Side-chain variation in a minibinder against an archaeal 16S rRNA aminocarboxypropyltransferase

The target is 16S rRNA aminocarboxypropyltransferase from Archaea, possibly a single domain of it, with the sequence: MKLYAYRVGEDDPKKCTSMVLKRHGLLLILRRMSEIPKRSLVLNPESVTLLMPSDRVFAERYGLTVIDSSWKRSNRIFHVIKRGLHRKLPPLVAVNPINYGRIGFLSSAEALAAALYILGYPSEAEELLSKFKWGPNFLKVNRNALEEYRSSF

The starting design is an 80-residue minibinder: NKEEDLKKLKKKLKEMLKKPEMSYSELEDFVRELYRRNFGEGGDAEYYGTEELSDENVKVVQLALKLYIKFFPNRPQHYN

In silico complex, binder last:
């Protein structure tokens, strides 16, 4: 499956989980909004449409996109991004070093892993998380919630 | 001792489930404190999150997530 991160901002790429994934060859960095594939799934925390397992057909054909905005923020960027099929994740526990233990405050890598899991790609989610020392705990703490979520459709 | 502390935390969470109201900040602080105790609390952030959570800690976190979904289903999320 093709993974994309539309990166808004230019601060420290070493702190950005999407840049770690790019360095491992697991996703492509997009610098312009027009580069977002028109029918890719875009992870958007403000979407009224939940990500569903049946959305797999769009992700397989057109890819999965996360928006990696700068620390300054934020959800305003989602108001101007028109491309893609926007989807919201269920509430999940973050395990990344910045937001560990917070619910609903995912890094880009955690958001992509959750989406991959929901779409029926748990092994790909595990591989993506394995690039971070903290990553394996994400599915350990969230797997039951993700499985319950998938079964609700 | 960590095992006794976890039993007290788990009991506290179960009591919170029975309440008609809940503080979001209290729940969030609870989960973060649990995490700090298990991942090298005391300032070695370089290594925190590298150890596997115990099965009991996973259960406590899963309970906290259920509380969150029950009391705060529409709270804003952030991905980044």
């Amino acid at each position: 499956m093709k993974l994309y991160a539309y990166r808004v901002g230019e601060d420290d790429p070493k702190k950005c989980t999407s840049m770690v994934l790019k360095r491992h060859g697991l996703l492509l960095i997009l610098r312009r909004m027009s580069e977002i594939p028109k029918r890719s799934l875009v992870l958007n925390p403000e979407s009224v449409t939940l990500l569903m397992p049946s959305d797999r057909v769009f992700a397989e054909r057109y890819g999965l996109t996360v928006i990696d905005s700068s620390w300054k923020r934020s959800n305003r960027i989602f108001h101007v991004i028109k491309r893609g099929l926007h989807r919201k994740l269920p509430p999940l526990v973050a395990v990344n070093p910045i937001n560990y233990g917070r619910i609903g405050f995912l890094s880009s890598a955690e958001a992509l892993a959750a989406a991959l899991y929901i779409l029926g790609y748990p092994s790909e989610a595990e591989e993506l998380l394995s690039k971070f020392k903290w990553g394996p705990n994400f599915l350990k703490v969230n797997r039951n919630a993700l499985e319950e979520y998938r079964s609700s459709f | 001792n960590k095992e006794e502390d976890l039993k007290k935390l788990k009991k506290k969470l179960k009591e919170m489930l029975k309440k008609p109201e809940m503080s979001y900040s209290e729940l969030e602080d609870f989960v973060r404190e649990l995490y700090r105790r298990n991942f090298g609390e005391g300032g070695d952030a370089e290594y925190y999150g590298t150890e596997e959570l115990s099965d009991e800690n996973v259960k406590v976190v899963q309970l906290a997530l259920k509380l969150y979904i029950k009391f705060f289903p529409n709270r804003p999320q952030h991905y980044n």

All structures and binding outcomes here are predicted from computer models of the interface rather than measured.

The first candidate mutates binder Asn80 to Arg, and computed binding stays about level with the starting design, which remains the incumbent. This terminal residue keeps its backbone pairing with target Leu106 and gives up a hydrogen bond to the Ser69 backbone, while gaining contact with Trp71 and a backbone bond to Ser108. Binder Gln77 also loses its bond to target Asn75, so gains and losses may cancel.

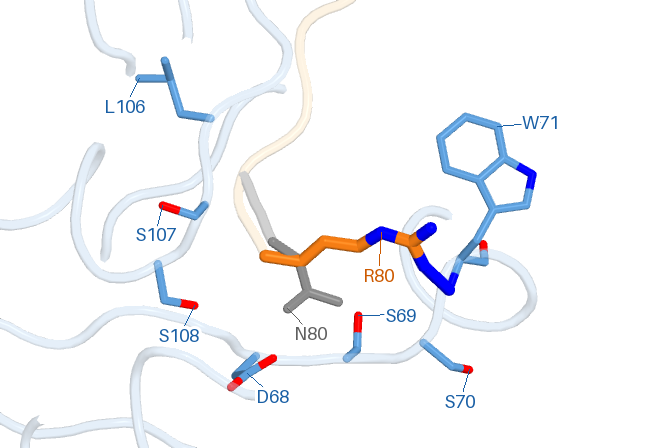
Asn80 to Arg, with the old side chain in gray, the new one in orange and target residues, including Ser69, Trp71 and Leu106, in blue. These views use one predicted model apiece and draw its polar contacts as dashes; the description keeps to bonds found in a majority of the models.

Changing binder Glu52 to Asp leaves the prediction essentially unchanged, and the mutation is not kept. The loop glutamate only grazes target Asn137 and Lys140, whereas the shorter aspartate forms a salt bridge with Lys140. Such a pair may gain little over the interactions each charge already has with water.

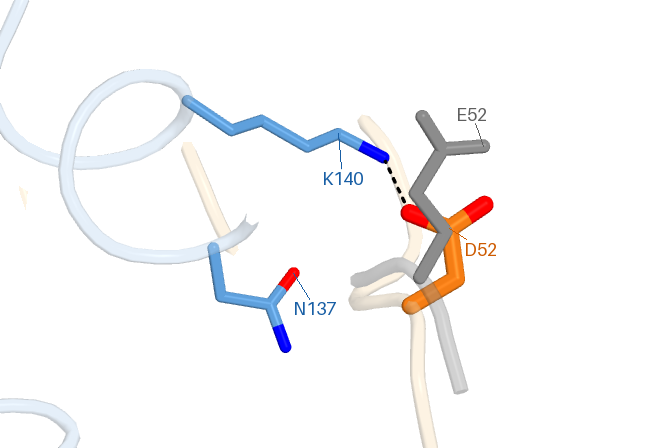
Glu52 to Asp, beside target Asn137 and Lys140.

With Ala64 to Leu, in binder helix 4, computed binding goes up, and the candidate becomes the incumbent. Alanine is at the edge of contact with target Ile103, and leucine only brushes Gly101 and Ile103. Elsewhere, binder Leu34, Phe39 and Leu53 come to rest against target Tyr100, while binder Arg32 loses its contacts with Tyr100 and Gly101 and its closeness to the like-charged target Arg102. The benefit therefore seems indirect, perhaps a reseating of the binder around this target loop.

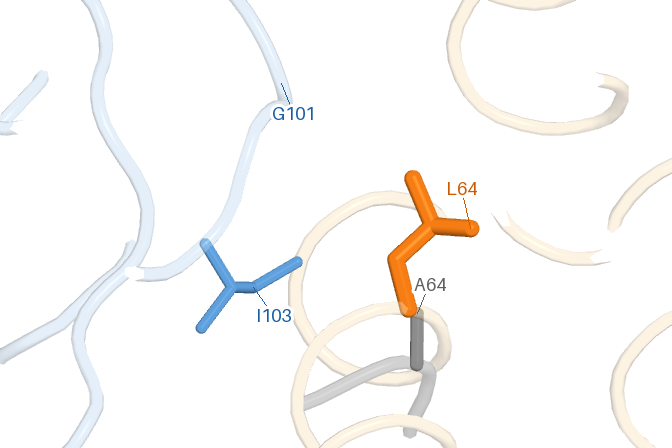
Ala64 to Leu, with target Gly101 and Ile103.

Asp55 to Ala, in the same binder helix, makes no real difference to predicted binding and is set aside. The aspartate has only a marginal contact with target Lys140, and alanine has no lasting contact at all. Binder Leu53 loses its backbone hydrogen bond to target Asn137, apparently at little cost.

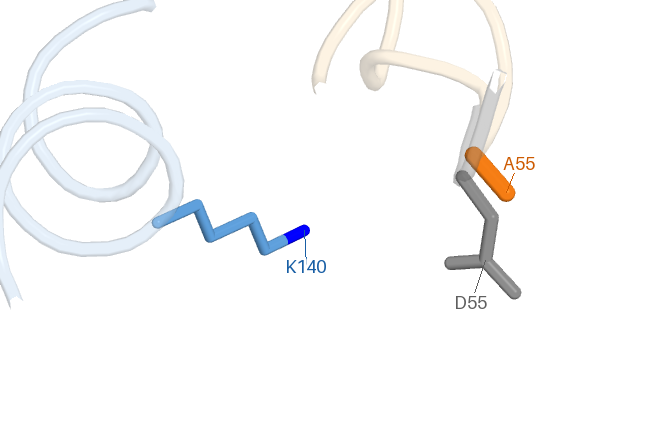
Asp55 to Ala, near target Lys140.

A candidate with binder Asn80 changed to Thr ties with the incumbent in the prediction and does not replace it. Threonine drops the bond to target Ser69, but its side chain bonds to the Leu106 backbone and its own backbone to target Lys72. As with arginine, the main-chain pairing with Leu106 survives, which may matter more than the identity of the side chain.

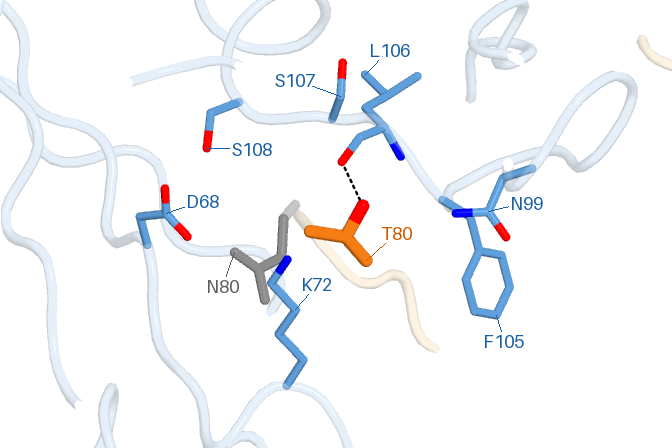
Asn80 to Thr, among target residues including Lys72 and Leu106.

When binder Leu53 to Glu is combined with Leu65 to Ser, computed binding goes down sharply, and both are discarded. In the incumbent, Leu53 lies against target Tyr100 and Asn137, with backbone bonds to Asn137 and Lys140; glutamate engages only Asn137. Leu65, on helix 4, covers target Pro91, Leu92 and Ile103, whereas serine reaches only Val93. Neighboring interactions go too, including that of binder Tyr68 with Pro91. Replacing hydrophobic side chains with polar ones against a largely nonpolar surface is a likely cause, though the cost cannot be divided between the mutations.

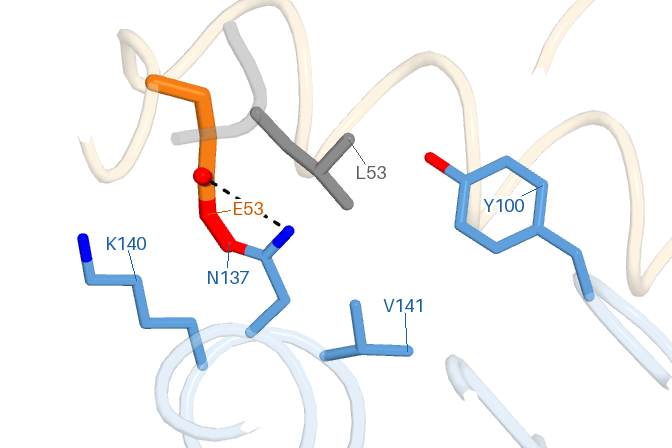
Leu53 to Glu, with target Tyr100, Asn137, Lys140 and Val141.

Gln77 to Arg, in the loop before the binder's terminal strand, comes out behind in the prediction and is dropped. Glutamine hydrogen bonds to the backbone of target Leu89, touches Gly104 and bonds through its own backbone to Asn75. Arginine loses those bonds, lies along Pro90, Pro91 and Gly104, and brings its positive charge close to target Lys88. Repulsion there plausibly outweighs the added packing.

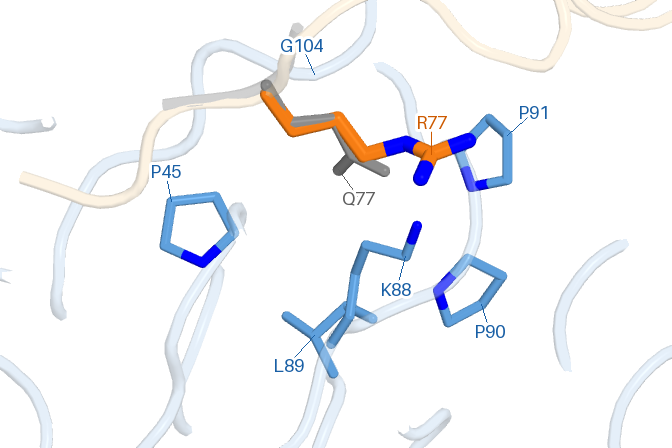
Gln77 to Arg, beside target Lys88, Leu89, Pro90, Pro91 and Gly104.

The next candidate pairs binder Tyr68 to Met with Tyr79 to Trp, and falls far behind the incumbent in the prediction. Methionine retains the contact of Tyr68 with target Ile103 but loses Pro91. Tyr79 sits among target Leu43, Asn44, Pro45, Leu89 and Ala111 and hydrogen bonds to the Leu89 backbone. Tryptophan occupies much the same site and adds Lys88 and Leu106, but loses Ala111 and the hydrogen bond. The larger ring may fit poorly, although thinner coverage of Pro91 could also be responsible.

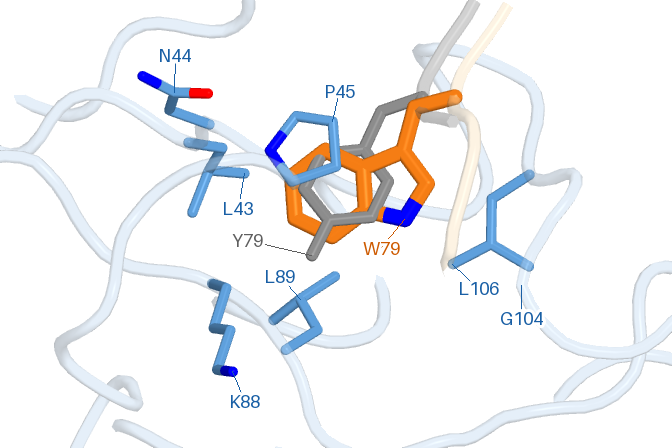
Tyr79 to Trp, with target Leu43, Pro45, Lys88, Leu89 and Leu106.

Computed binding holds steady for Phe39 to Ile, in binder helix 2, so phenylalanine stays. Its ring rests against target Tyr100, whereas isoleucine makes no persistent contact with the target. This particular aromatic contact appears dispensable.

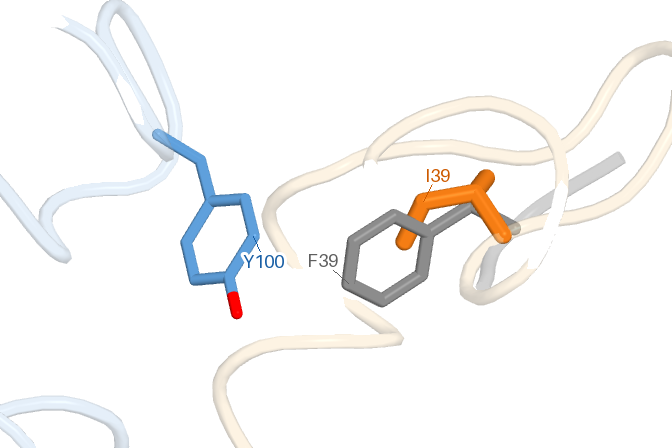
Phe39 to Ile, near target Tyr100.

One turn away on that helix, Tyr35 to Arg comes out ahead in the prediction and joins Leu64 in the incumbent. Tyrosine leans on target Tyr100, while arginine hydrogen bonds to the backbone of Pro97 and Tyr100. A long, flexible side chain tipped with hydrogen bond donors suits the carbonyl groups of a loop, which probably explains its advantage over the ring.

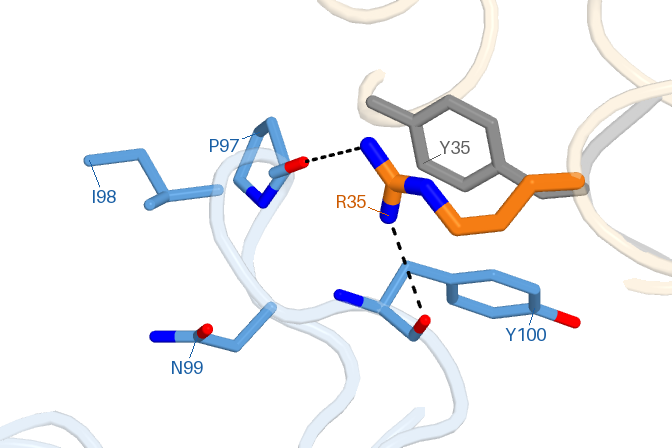
Tyr35 to Arg, alongside target Pro97 through Tyr100.

With binder Gly49 to Lys and Gln77 to Asn together, computed binding goes down and the incumbent stands. Gly49, in helix 3, skims target Pro97 and Trp134, and lysine finds no stable partner. Asparagine preserves the bond to the target Leu89 backbone but loses Asn75 and Gly104. The salt bridge from binder Glu28 to target Arg102 also disappears, as does the contact of binder Tyr79 with target Ala111. These scattered losses do not single out either mutation.

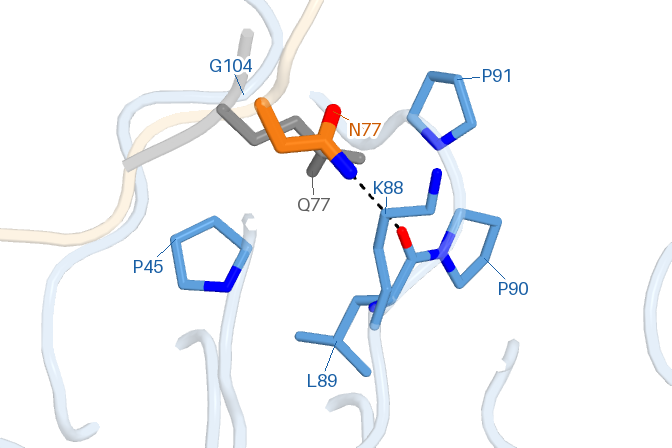
Gln77 to Asn, with target residues including Leu89 and Gly104.

Binder Glu28 to Ala with Tyr79 to Phe also comes out behind in the prediction, and neither is retained. Alanine removes the salt bridge from helix 2 to target Arg102. Phenylalanine still nestles against target Pro45, Leu89 and Ala111 and adds Leu106, but it loses Leu43 and Asn44 and has no hydroxyl to bond with the Leu89 backbone. Each mutation deletes a polar interaction, and either could account for the decline.

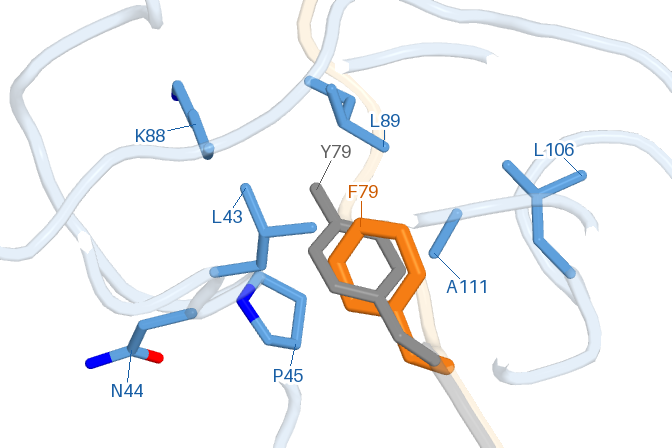
Tyr79 to Phe, among target Leu43, Asn44, Pro45, Leu89, Leu106 and Ala111.

The combination of binder Thr50 to Ala and Gln77 to Leu draws level in the prediction, leaving the incumbent in place. Alanine touches target Lys133 as threonine does. Leucine exchanges the hydrogen bonds of glutamine for packing against target Lys88 and Pro91. Unless the mutations offset each other, those bonds are replaceable, consistent with charge being the difficulty for arginine at position 77.

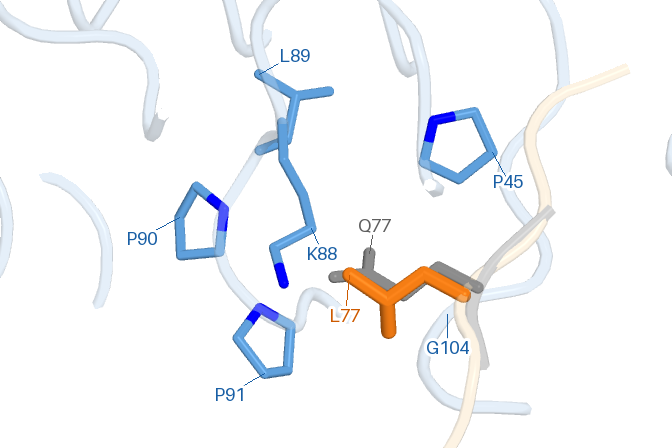
Gln77 to Leu, beside target Lys88, Leu89 and Pro91.

For binder Asn38 to Phe with Leu65 to Met, computed binding goes down, and the pair is rejected. Phenylalanine turns a glancing contact between helix 2 and target Tyr100 into a fuller one, and methionine meets the same target residues as leucine: Pro91, Leu92, Val93 and Ile103. The contacts do not explain the decline.

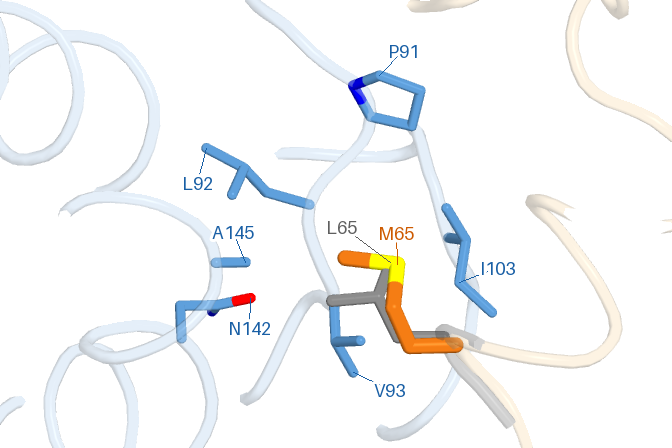
Leu65 to Met, with target Pro91, Leu92, Val93 and Ile103.

A candidate carrying binder Leu65 to Asp and Asn80 to His comes out far behind the incumbent in the prediction. Of the hydrophobic target patch that leucine covers, aspartate touches only Val93. Histidine maintains the bonds to target Ser69 and Leu106 and adds interactions with Trp71 and Ser108. Since position 80 tolerates other substitutions, a carboxylate against nonpolar surface at position 65 is the likelier cause, though it is not tested alone.

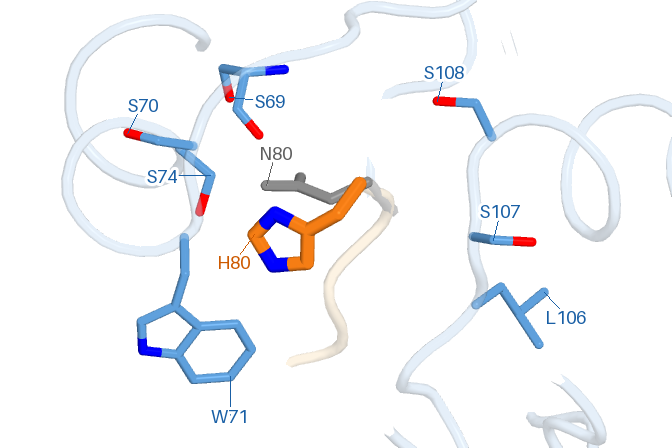
Asn80 to His, with target Ser69, Trp71, Leu106 and Ser108.

Mutating binder Glu28 to Asn and Glu51 to Tyr leaves computed binding about where it is, and the incumbent is unchanged. Asparagine forfeits the salt bridge with target Arg102. Tyrosine keeps the loop's backbone bond from position 51 to target Asn137 and adds packing against Trp134, while binder Leu53 loses its backbone bonds to Asn137 and Lys140. The salt bridge thus seems either modest in value or compensated here.

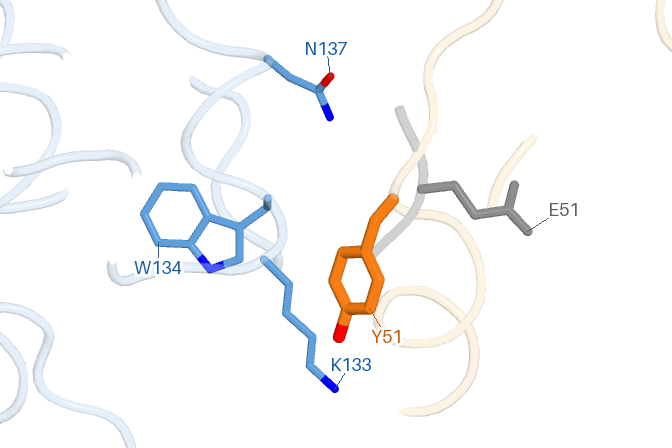
Glu51 to Tyr, near target Lys133, Trp134 and Asn137.

Binder Gly49 to Ala with Val61 to Lys sends computed binding up, and both enter the incumbent. Where glycine makes only faint contact, alanine settles against target Pro97 and Tyr100, and its backbone bonds to Asn137. Lysine, on helix 4, preserves the contacts of valine with target Val93 and Val141 and also reaches Tyr100, touching it and forming a hydrogen bond. Its hydrocarbon stem can stand in for a hydrophobic residue while its amine supplies a donor. Both changes may help enclose Tyr100, even as binder Leu34 and Leu53 lose touch with it, but their shares are unresolved.

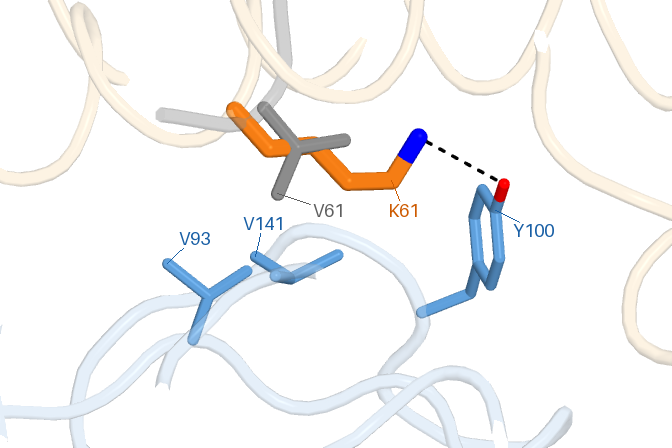
Val61 to Lys, with target Val93, Tyr100 and Val141.

The candidate with binder Thr50 to Ser and Asn80 to Ser comes out ahead in the prediction and takes over as incumbent. Ser50 keeps the contacts of threonine with target Lys133 and Trp134 and adds a hydrogen bond to the Trp134 backbone, perhaps because an unbranched side chain orients its hydroxyl more freely. Ser80 lets go of target Ser69 and Ser70 but extends the backbone pairing from Leu106 to Ser108. Either end of the interface could supply the gain.

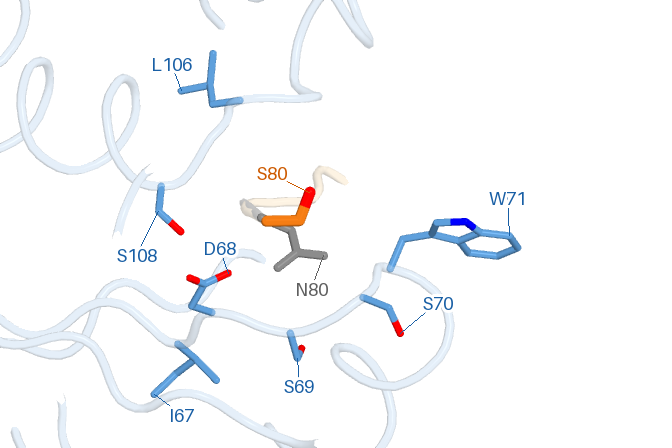
Asn80 to Ser, among target Ser69, Ser70, Leu106 and Ser108.

Binder His78 to Tyr, together with Ser80 back to Asn, produces no appreciable change in computed binding and is not adopted. Tyrosine reproduces the backbone pairing of histidine with target Gly104 and Leu106 and its contact with Phe105. Asparagine loses the backbone bond to Ser108, and binder Glu52 loses its salt bridge with target Lys140. The tolerated reversal hints that Ser50 matters more than Ser80, although the accompanying mutation leaves this uncertain.

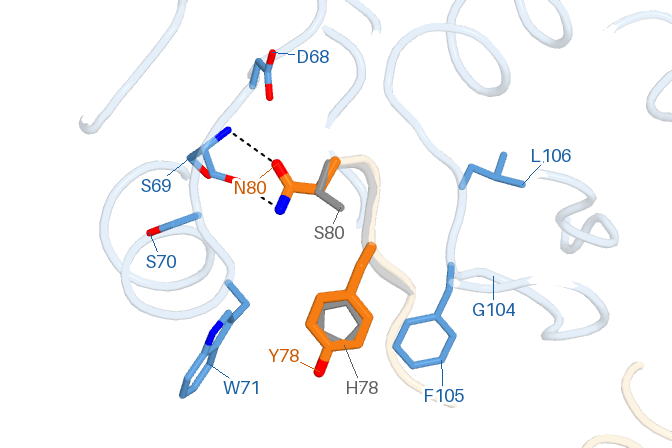
His78 to Tyr and Ser80 to Asn, with target Ser69, Gly104, Phe105 and Leu106.

The best design of the series carries Arg35, Ala49, Ser50, Lys61, Leu64 and Ser80. It comes out far ahead of the start in the prediction, has a confidently modelled interface, and has the sequence: NKEEDLKKLKKKLKEMLKKPEMSYSELEDFVRELRRRNFGEGGDAEYYASEELSDENVKVKQLLLKLYIKFFPNRPQHYS

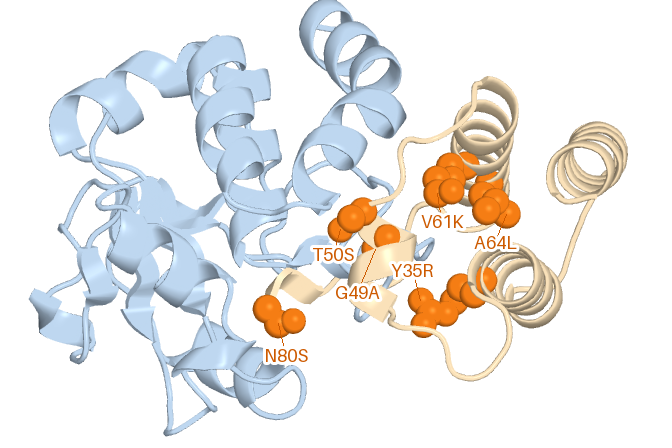
The final complex, with the target in pale blue, the binder in pale orange and side chains that differ from the start as orange spheres.

Taken together, the predictions favor a binder that covers the target's hydrophobic patch at Pro91, Leu92, Val93 and Ile103 with leucine at position 65, supported by tyrosine at 68. They also favor a terminal strand that pairs with the backbone of target Gly104, Leu106 and Ser108 and places binder Tyr79 where its hydroxyl can bond to the target Leu89 backbone. Every candidate that alters Leu65, Tyr68 or Tyr79 loses computed binding, although each carries a second mutation. Binder positions 78 and 80 act largely through the main chain and accept more variety.

Around target Tyr100, the predictions prefer long hydrogen bond donors, arginine at binder position 35 and lysine at 61, with leucine over alanine at 64. Small residues at 49 and 50, alanine and serine, suit the approach to target Pro97, Trp134 and Asn137, beside the binder loop that carries Leu53. Of these gains, only those of Arg35 and Leu64 are isolated by single mutations. The predictions weigh against arginine at 77, next to target Lys88, and, on the evidence of paired mutations, against polar or charged residues at 65 and against enlarging Tyr79 or removing its hydroxyl. The substitutions tried at binder positions 39, 52 and 55 have little effect on computed binding.